# Refining a minibinder against a Bacillales TPR repeat protein

The target is a TPR repeat protein from Bacillales.

Target sequence: MRWQTTDVDTYQQSKAYVDTILVPLVPVSLDDEMRSKVAMGEYISLITMEMEKQFRGRLLQLPPLMYPSTESEESIGERLSIWVDEFRTHEVKHVIWLTSDPRLKKLEDVAPGLLLWIPHLPVEHLDPNYRTKTIRDQMQQLLPVVMDEWRKEDGLV

Starting binder sequence: MEEEEYFKDLDDEEKKQVYESYKRLVEFLVEGILSEDEEEREKAREQMRGVKESFEEDYPEYIEDLKELYDLMKEFAQ

Predicted complex (target, then binder):
């Protein structure tokens, strides 16, 4: 399910089944790294959309959690914990954080939920046909990891 | 430039993930470069040039570690 008004009623009626939240994590830079960070965010957005489409019956996509490129991994990790505490009050069982930022890989063992790190791919150079093939292929690589998370009966516990 | 330092500290497992993901993308483009359709060949080659350029910008210090993949991109980006 998407973060759109048209999905709100369906989500509220389906909370027993839609037990997973997906949060994209995107770095922001306004300096000479801006193009690189914009491209990374665009790639993450495409993967997020495909994950929502694939898992529509169980997954709610939230807006991206953006952070300055200069924010420490420790500070980001603390913010993720605050969000998980909020999600727990709504009986959310699983949280997936999606990122291509290599710095955030350090959070994999310490952040609550599942941190999915994926390599950034330069899909902005691709026409729609190759872009679709690339996104679909990356989804096939992510599917087992997501299914493993869902086999954890307790999730956020 | 500064993007090089952004990806500078990949470990062996992360390098493997980069290799596997780029390899599949490169394979898709090679199929287009070898197609019977001249327009598709030219479009796929131009896209390979862009992919190679982005790899050079994002992973310059790993070109030696991923040399087989990089040489493949160079060959087909001519």
């Amino acid at each position: 399910m998407r973060w759109q008004t048209t999905d709100v009623d369906t989500y509220q009626q389906s909370k027993a089944y839609v037990d997973t939240i997906l949060v994209p994590l995107v770095p922001v830079s306004l300096d000479d790294e801006m193009r690189s960070k914009v491209a990374m965010g665009e790639y993450i957005s495409l993967i997020t959309m495909e994950m929502e489409k694939q898992f529509r019956g169980r997954l709610l996509q939230l807006p991206p959690l953006m952070y300055p490129s200069t924010e420490s991994e420790e500070s980001i990790g603390e913010r993720l914990s605050i969000w998980v505490d909020e999600f727990r009050t709504h009986e959310v069982k699983h949280v997936i954080w999606l990122t291509s930022d290599p710095r955030l890989k350090k959070l994999e063992d310490v952040a609550p939920g599942l941190l999915l790190w994926i390599p950034h791919l330069p899909v902005e150079h691709l026409d729609p046909n190759y872009r679709t093939k690339t996104i679909r292929d990356q989804m096939q690589q992510l599917l087992p990891v997501v299914m493993d998370e869902w086999r954890k009966e307790d999730g956020l516990v | 430039m500064e993007e090089e330092e952004y990806f500078k500290d990949l470990d062996d497992e992360e390098k493997k993930q980069v290799y596997e993901s780029y390899k599949r993308l490169v394979e898709f483009l090679v199929e287009g470069i070898l197609s019977e359709d001249e327009e598709e060949r030219e479009k796929a080659r131009e896209q390979m040039r862009g992919v190679k350029e982005s790899f050079e910008e994002d992973y310059p210090e790993y070109i030696e570690d991923l040399k087989e993949l990089y040489d493949l991109m160079k060959e087909f980006a001519q």

All structures and effects described here are computed predictions, not experimental measurements.

## 1. E40M

The starting binder is the first template, and E40M is predicted to leave its binding about the same. Glu40, in the binder's second helix, hydrogen-bonds to the target's Tyr130, whereas methionine only grazes that residue. The hydrogen bond therefore seems dispensable. The template stays as it is.

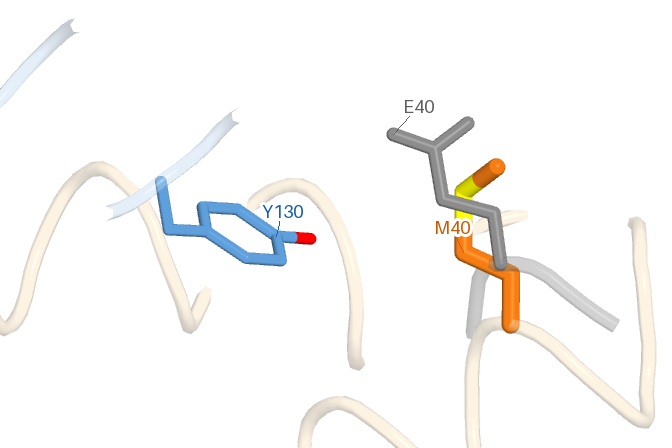
E40M beside target Tyr130, with the old side chain in gray, the new one in orange and the target in blue. Only one of the repeated predictions is pictured each time, with dashes for its possible hydrogen bonds; some don't hold up in repeat predictions, and the text doesn't count them.

## 2. E2T

E2T is predicted to be harmless, though no improvement. At this position, near the start of the binder's first helix, neither glutamate nor threonine makes lasting contact with the target, which probably explains the indifference. Glu2 remains.

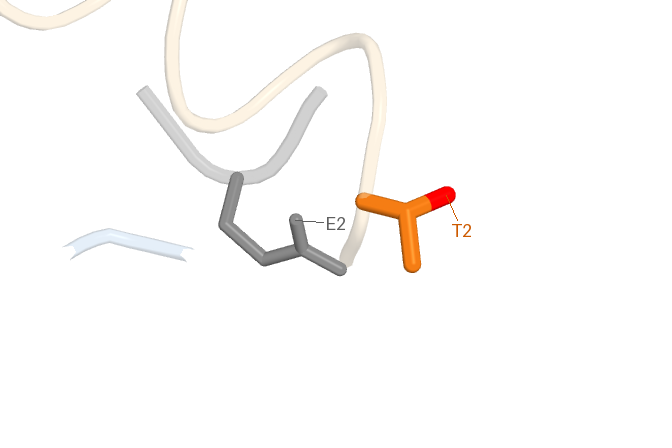
E2T, with the old binder overlaid on the new pose and no target residue near enough to draw.

## 3. F28L and L29I

Together, F28L and L29I are computed to be unfavorable. In the first helix, Phe28 lies against the target's helical residues Tyr130, Lys133, Thr134 and Asp137, while the smaller leucine reaches only Tyr130 and Lys133. Ile29 keeps the contacts of Leu29 with target Leu126 and Tyr130. Elsewhere, hydrogen bonds are lost at target His125 and Asp127 and gained at His120. Reduced coverage of the target helix may contribute, but the cost cannot be assigned to either substitution, and both are dropped.

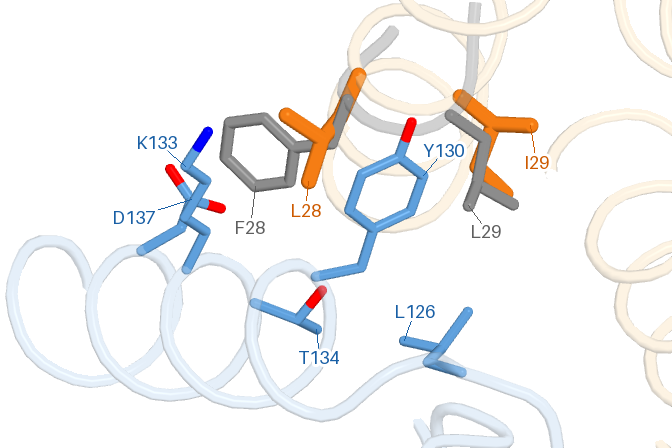
F28L and L29I with target Leu126, Tyr130, Lys133, Thr134 and Asp137.

## 4. Y6K

With Y6K, the design scores about level with the template. Tyr6, early in the first helix, rests against the target's Lys37, Asp101 and Pro102. Lysine gives up that packing and forms a salt bridge with target Glu33. The exchange may balance out, or this end of the helix may matter little. Tyr6 is retained.

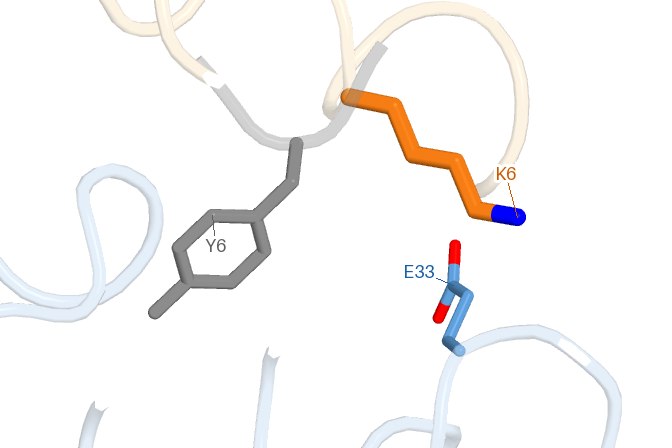
Y6K near target Glu33, with the old binder overlaid on the new pose.

## 5. L25H

L25H is predicted to weaken binding greatly. Leu25, in the first helix, makes a nonpolar contact with Leu126 in a target loop. Histidine keeps that contact, also touches target Pro122 and Thr134, and hydrogen-bonds to Thr134 and the backbone of Pro122.

Added contacts need not mean a better interface. A polar ring must shed water to enter a hydrophobic site, and here the new bonds probably fail to repay that cost. The template keeps leucine.

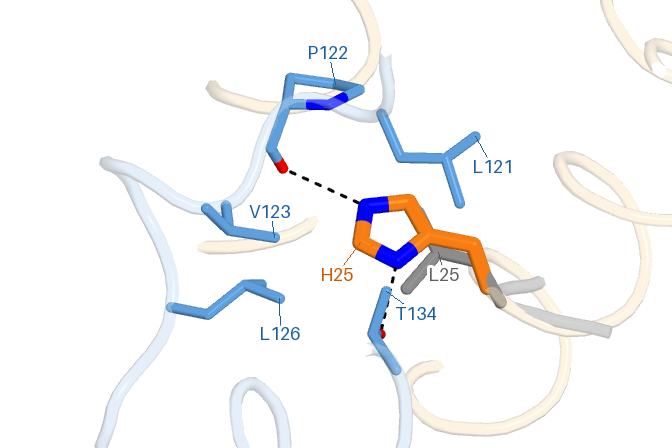
L25H among target Leu121, Pro122, Val123, Leu126 and Thr134.

## 6. Q47M

Q47M is predicted to strengthen binding. Gln47, in the second helix, lies against the target's Leu126, Asp127 and Tyr130 and hydrogen-bonds to both the side chain and backbone of Asp127. Methionine gives up the hydrogen bonds but covers the same residues, and its flexible, nonpolar chain plausibly suits the leucine and aromatic ring better.

Salt bridges also appear from binder Lys43 to target Asp127 and from binder Glu14 to target Lys105, so the aspartate still has a polar partner. This design becomes the template.

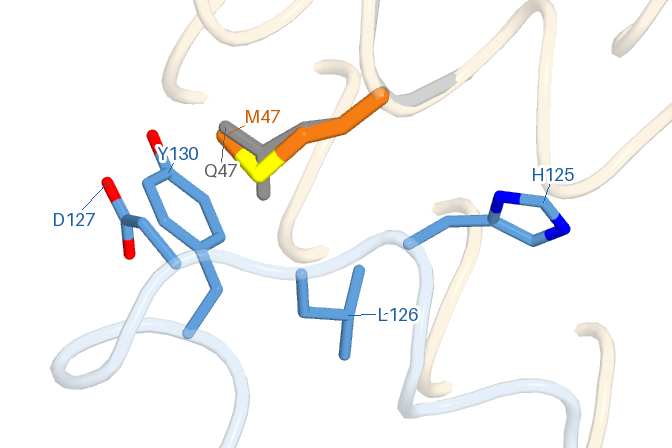
Q47M with target His125, Leu126, Asp127 and Tyr130.

## 7. F28Y

The F28Y design is inferior by the score. Tyrosine adds a hydroxyl to the binder's ring and hydrogen-bonds to target Asp137, but no longer touches Thr134. The salt bridge from binder Arg24 to Asp137 also disappears. The hydroxyl may be competing with the arginine, replacing a useful charged interaction with a less valuable one. Phe28 stays.

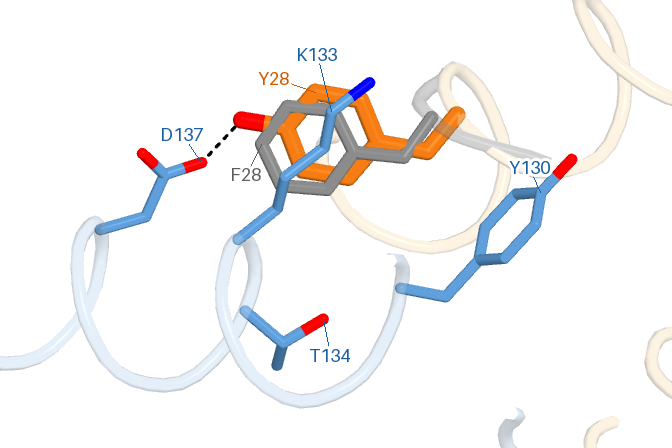
F28Y against target Tyr130, Lys133, Thr134 and Asp137.

## 8. S54D

S54D is predicted to be harmful. Ser54, in the second helix, touches the target's Pro122 and hydrogen-bonds to His125. Aspartate preserves both interactions and presses against His125, but it also brings a negative charge close to target Glu124. Repulsion may contribute, as may the extra bulk. The substitution is discarded.

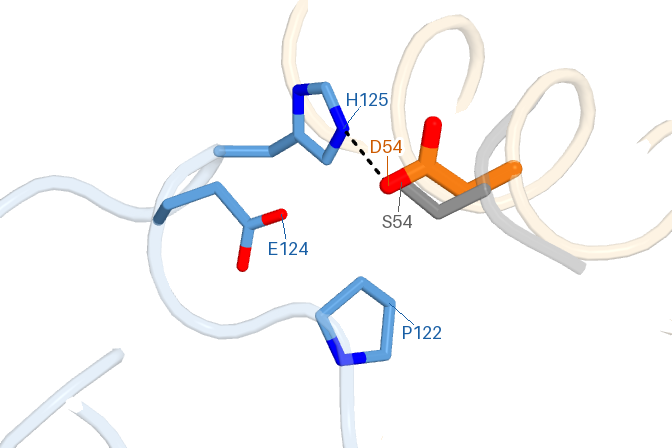
S54D beside target Pro122, Glu124 and His125.

## 9. E5D and E14P

Combining E5D and E14P makes no appreciable difference to predicted binding. Both lie in the first helix, where position 5 has no persistent target contact before or after. Pro14 touches the target's Lys105 and Trp117 as Glu14 does, but cannot form the salt bridge to Lys105. That bridge seems inessential, although a new hydrogen bond from binder Gln17 to the backbone of target Trp117 may compensate. Neither substitution is carried forward.

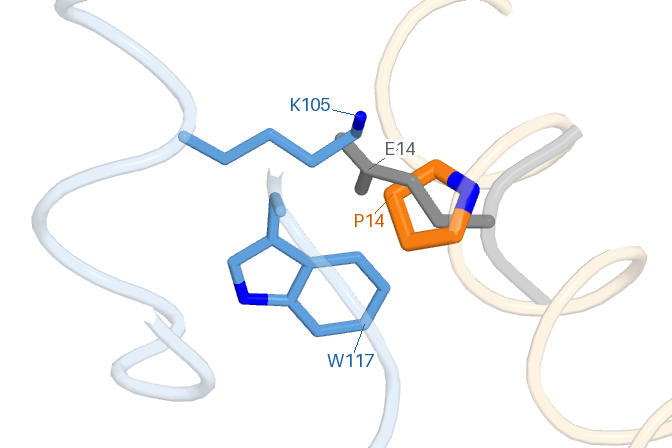
E14P with target Lys105 and Trp117.

## 10. F7Y and S21Y

The pair F7Y and S21Y is computed to be unfavorable. In the first helix, Phe7 touches target Pro102, while Tyr7 finds no stable partner. Ser21 sits against the target's loop residues Pro119 and Leu121 and hydrogen-bonds to Gln138. Tyr21 keeps the loop contacts and spreads onto Gln138 and Gln141, without the hydrogen bond. Lost packing at position 7 or crowding at position 21 could be responsible. The template is unchanged.

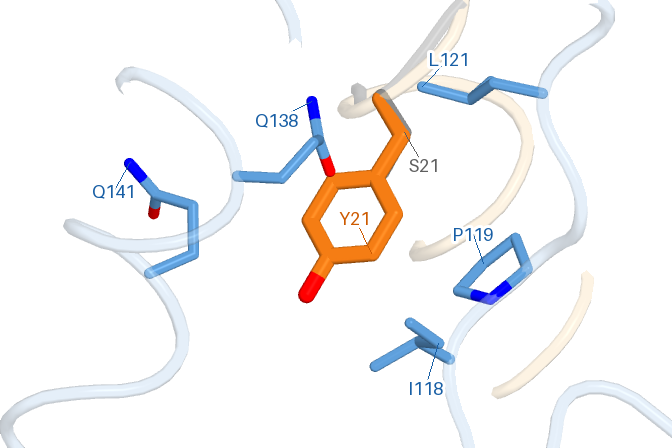
S21Y among target Ile118, Pro119, Leu121, Gln138 and Gln141.

## 11. L29Y

L29Y is predicted to be very harmful. In the template, Leu29 of the first helix fits against the target's Leu126 and Tyr130. With tyrosine, the binder cannot be placed reliably, so no new contacts can be trusted. A reasonable guess is that the large, rigid ring does not fit this space. Leu29 stays.

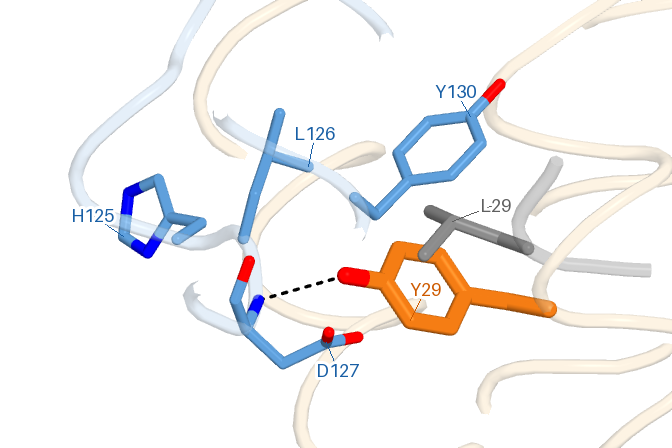
L29Y with target His125, Leu126, Asp127 and Tyr130.

## 12. K43F

Introducing K43F is predicted to weaken binding. Lys43, in the second helix, forms a salt bridge with Asp127 in a target loop. Phenylalanine loses this bridge and makes no consistent contact in return, and binder Phe28 also loses touch with target Thr134. An aromatic ring appears to be a poor replacement for a charge facing an aspartate, and the lysine is kept.

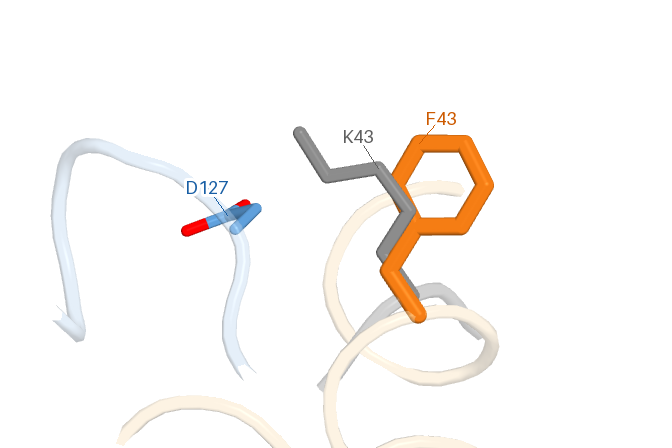
K43F near target Asp127.

## 13. G32A

By the score, G32A is inferior to the template. Gly32, in the first helix, only brushes the target's Tyr130, whereas alanine's methyl group presses against it. Meanwhile, the salt bridges from binder Glu14 to target Lys105 and from binder Lys43 to target Asp127 are lost. Alanine usually stabilizes helices, but here even a methyl group may push the binder out of its preferred position. Glycine remains.

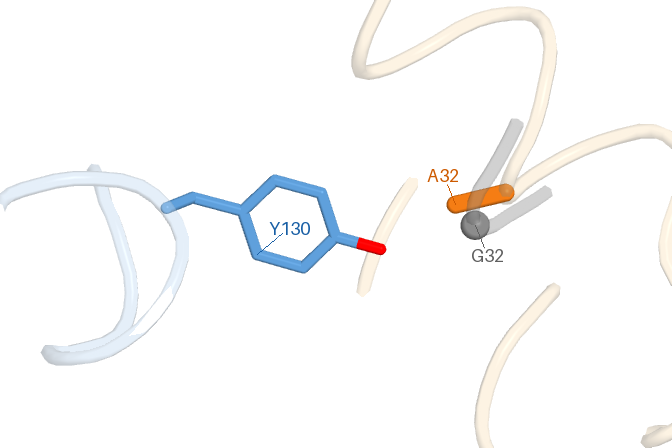
G32A beside target Tyr130.

## 14. S54I

S54I is computed to be unfavorable. Isoleucine touches the target's Pro122 and His125 but cannot make the serine's hydrogen bond to His125. The backbone of binder Gly50 loses its bond to that histidine too. Since both a charged and a nonpolar replacement fare worse, this second-helix site may need a small, uncharged polar group. The template keeps Ser54.

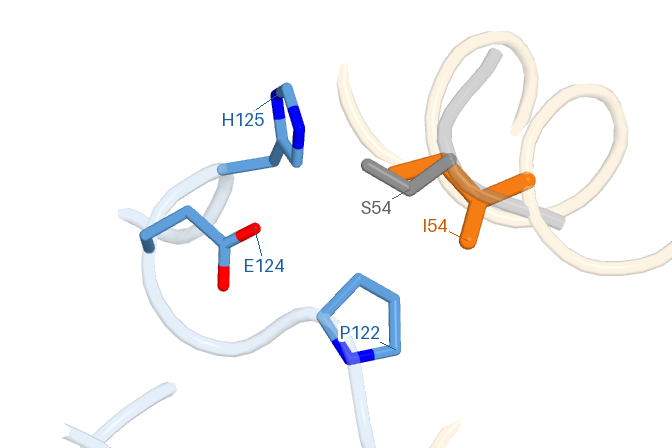
S54I with target Pro122, Glu124 and His125.

## 15. S21L and F28D

The design carrying S21L and F28D is predicted to bind about as well as the template. Leu21 loses the serine's hydrogen bond to target Gln138, but keeps Pro119 and Leu121 and extends to Asp137, Gln138 and Gln141. Asp28 gives up the phenylalanine's contacts with target Thr134 and Asp137, stays against Tyr130 and Lys133, and forms a salt bridge with Lys133.

One substitution may offset the other, or both may be neutral. An aromatic residue at position 28 is thus not essential in every context. Neither substitution is adopted.

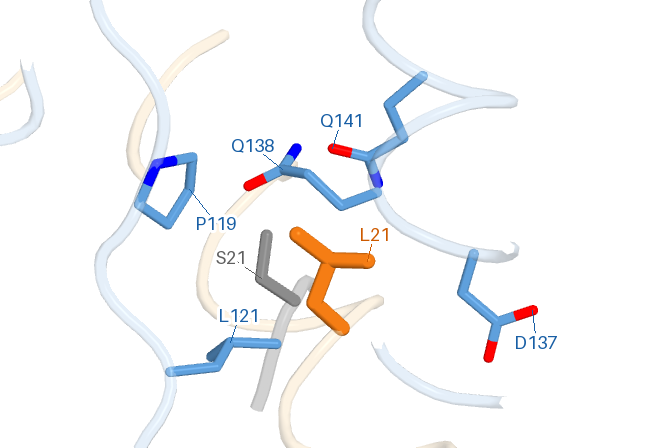
S21L among target Pro119, Leu121, Asp137, Gln138 and Gln141.

## 16. E14M and S21A

E14M and S21A together are predicted to be helpful. Met14 loses the salt bridge to target Lys105, but still lies against that lysine and the strand residue Trp117, and now reaches Pro102. Ala21 keeps its contacts with target Pro119 and Leu121 while giving up the hydrogen bond to Gln138.

Both substitutions put nonpolar groups against largely nonpolar surfaces, which may explain the gain, though their separate contributions are unknown. Both join Met47 in the new template.

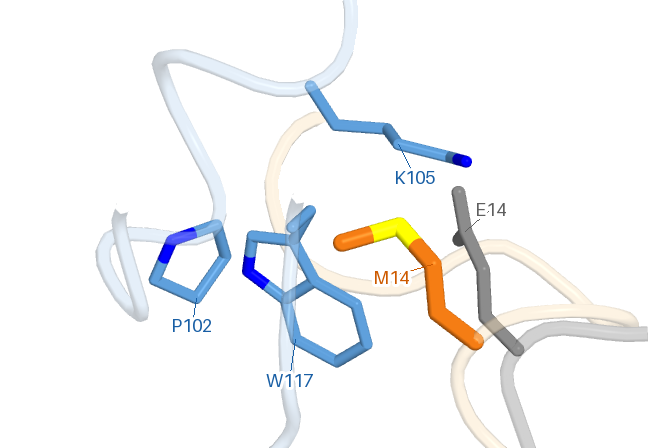
E14M with target Pro102, Lys105 and Trp117.

## 17. S54Y

With S54Y, binding is predicted to weaken. Tyrosine spreads over the target's His120, Pro122 and His125, yet the hydrogen bonds to His125 from binder position 54 and the Gly50 backbone both disappear. The larger contact area does not seem to compensate. Every replacement tried here is bigger than serine, which suggests limited room. Ser54 stays.

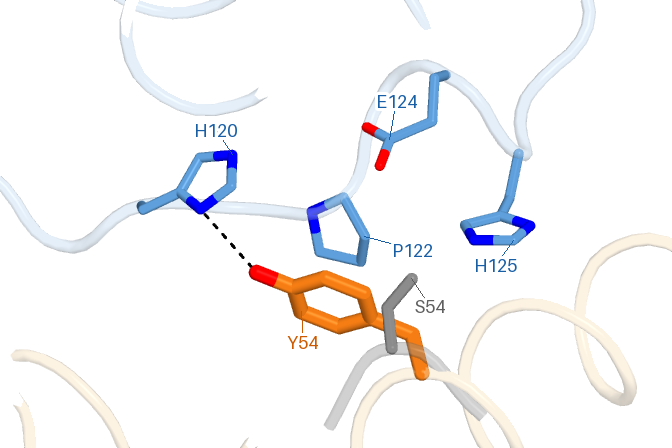
S54Y against target His120, Pro122, Glu124 and His125.

## 18. Q17L

The Q17L design is superior by the score. In the first helix, Gln17 and Leu17 both rest against the target's Trp117 and Pro119, and leucine's hydrocarbon chain probably suits these rings better than a polar amide does.

The start of the helix also changes partners. Binder Tyr6 hydrogen-bonds to target Asp109 and binder Phe7 meets target Lys106, while binder Leu10 leaves target Pro102 and Trp117. This rearrangement may contribute as well. The substitution is carried forward.

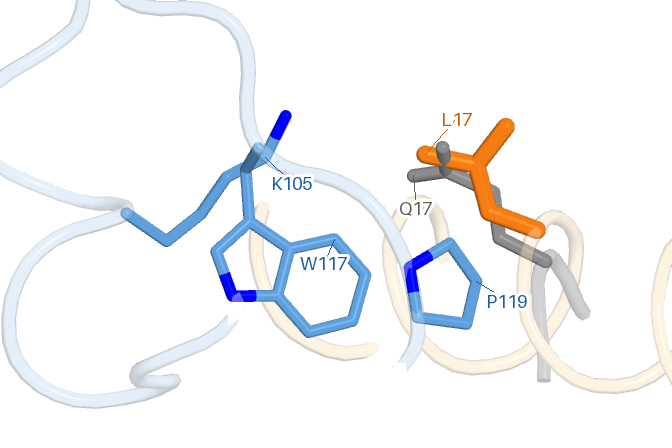
Q17L with target Lys105, Trp117 and Pro119.

## The resulting binder

Design 18 is the best overall, combining E14M, Q17L, S21A and Q47M. It is predicted to bind far more strongly than the starting binder, and its interface is modelled with confidence.

Final sequence: MEEEEYFKDLDDEMKKLVYEAYKRLVEFLVEGILSEDEEEREKAREMMRGVKESFEEDYPEYIEDLKELYDLMKEFAQ

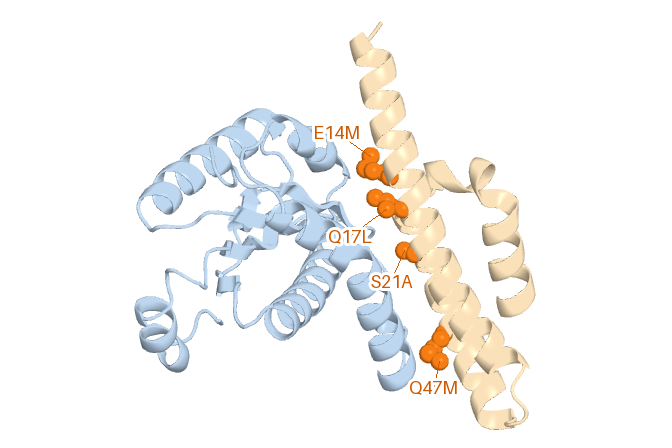
The whole final complex, with the target in pale blue, the binder in pale orange and the side chains that differ from the start as orange spheres.

## What this target wants from a binder

The predictions favor nonpolar side chains along the target surface running from Trp117 through Pro119, Leu121 and Pro122 to Leu126 and Tyr130. On the binder, Leu17 and Met47 have the clearest individual support, while Met14 and Ala21 are supported as a pair. Leu25 and Leu29 are the most sensitive positions tested. Val18, Tyr22 and Val51 also cover this surface but remain untested. Phenylalanine is preferred to tyrosine at position 28, although aspartate is tolerated alongside Leu21.

The predictions also favor keeping selected polar partners: binder Lys43 for target Asp127, binder Ser54 for target His125, and probably binder Arg24 for target Asp137. Positions 2, 6 and 40 tolerate the substitutions tried.

What the predictions disfavor is a polar ring at position 25, a bulky ring at 29, loss of the charge at 43, and added size at Gly32 or Ser54. Overall, they reward side chains that match the local space and chemistry of the target more than side chains that simply add hydrogen bonds or contacts.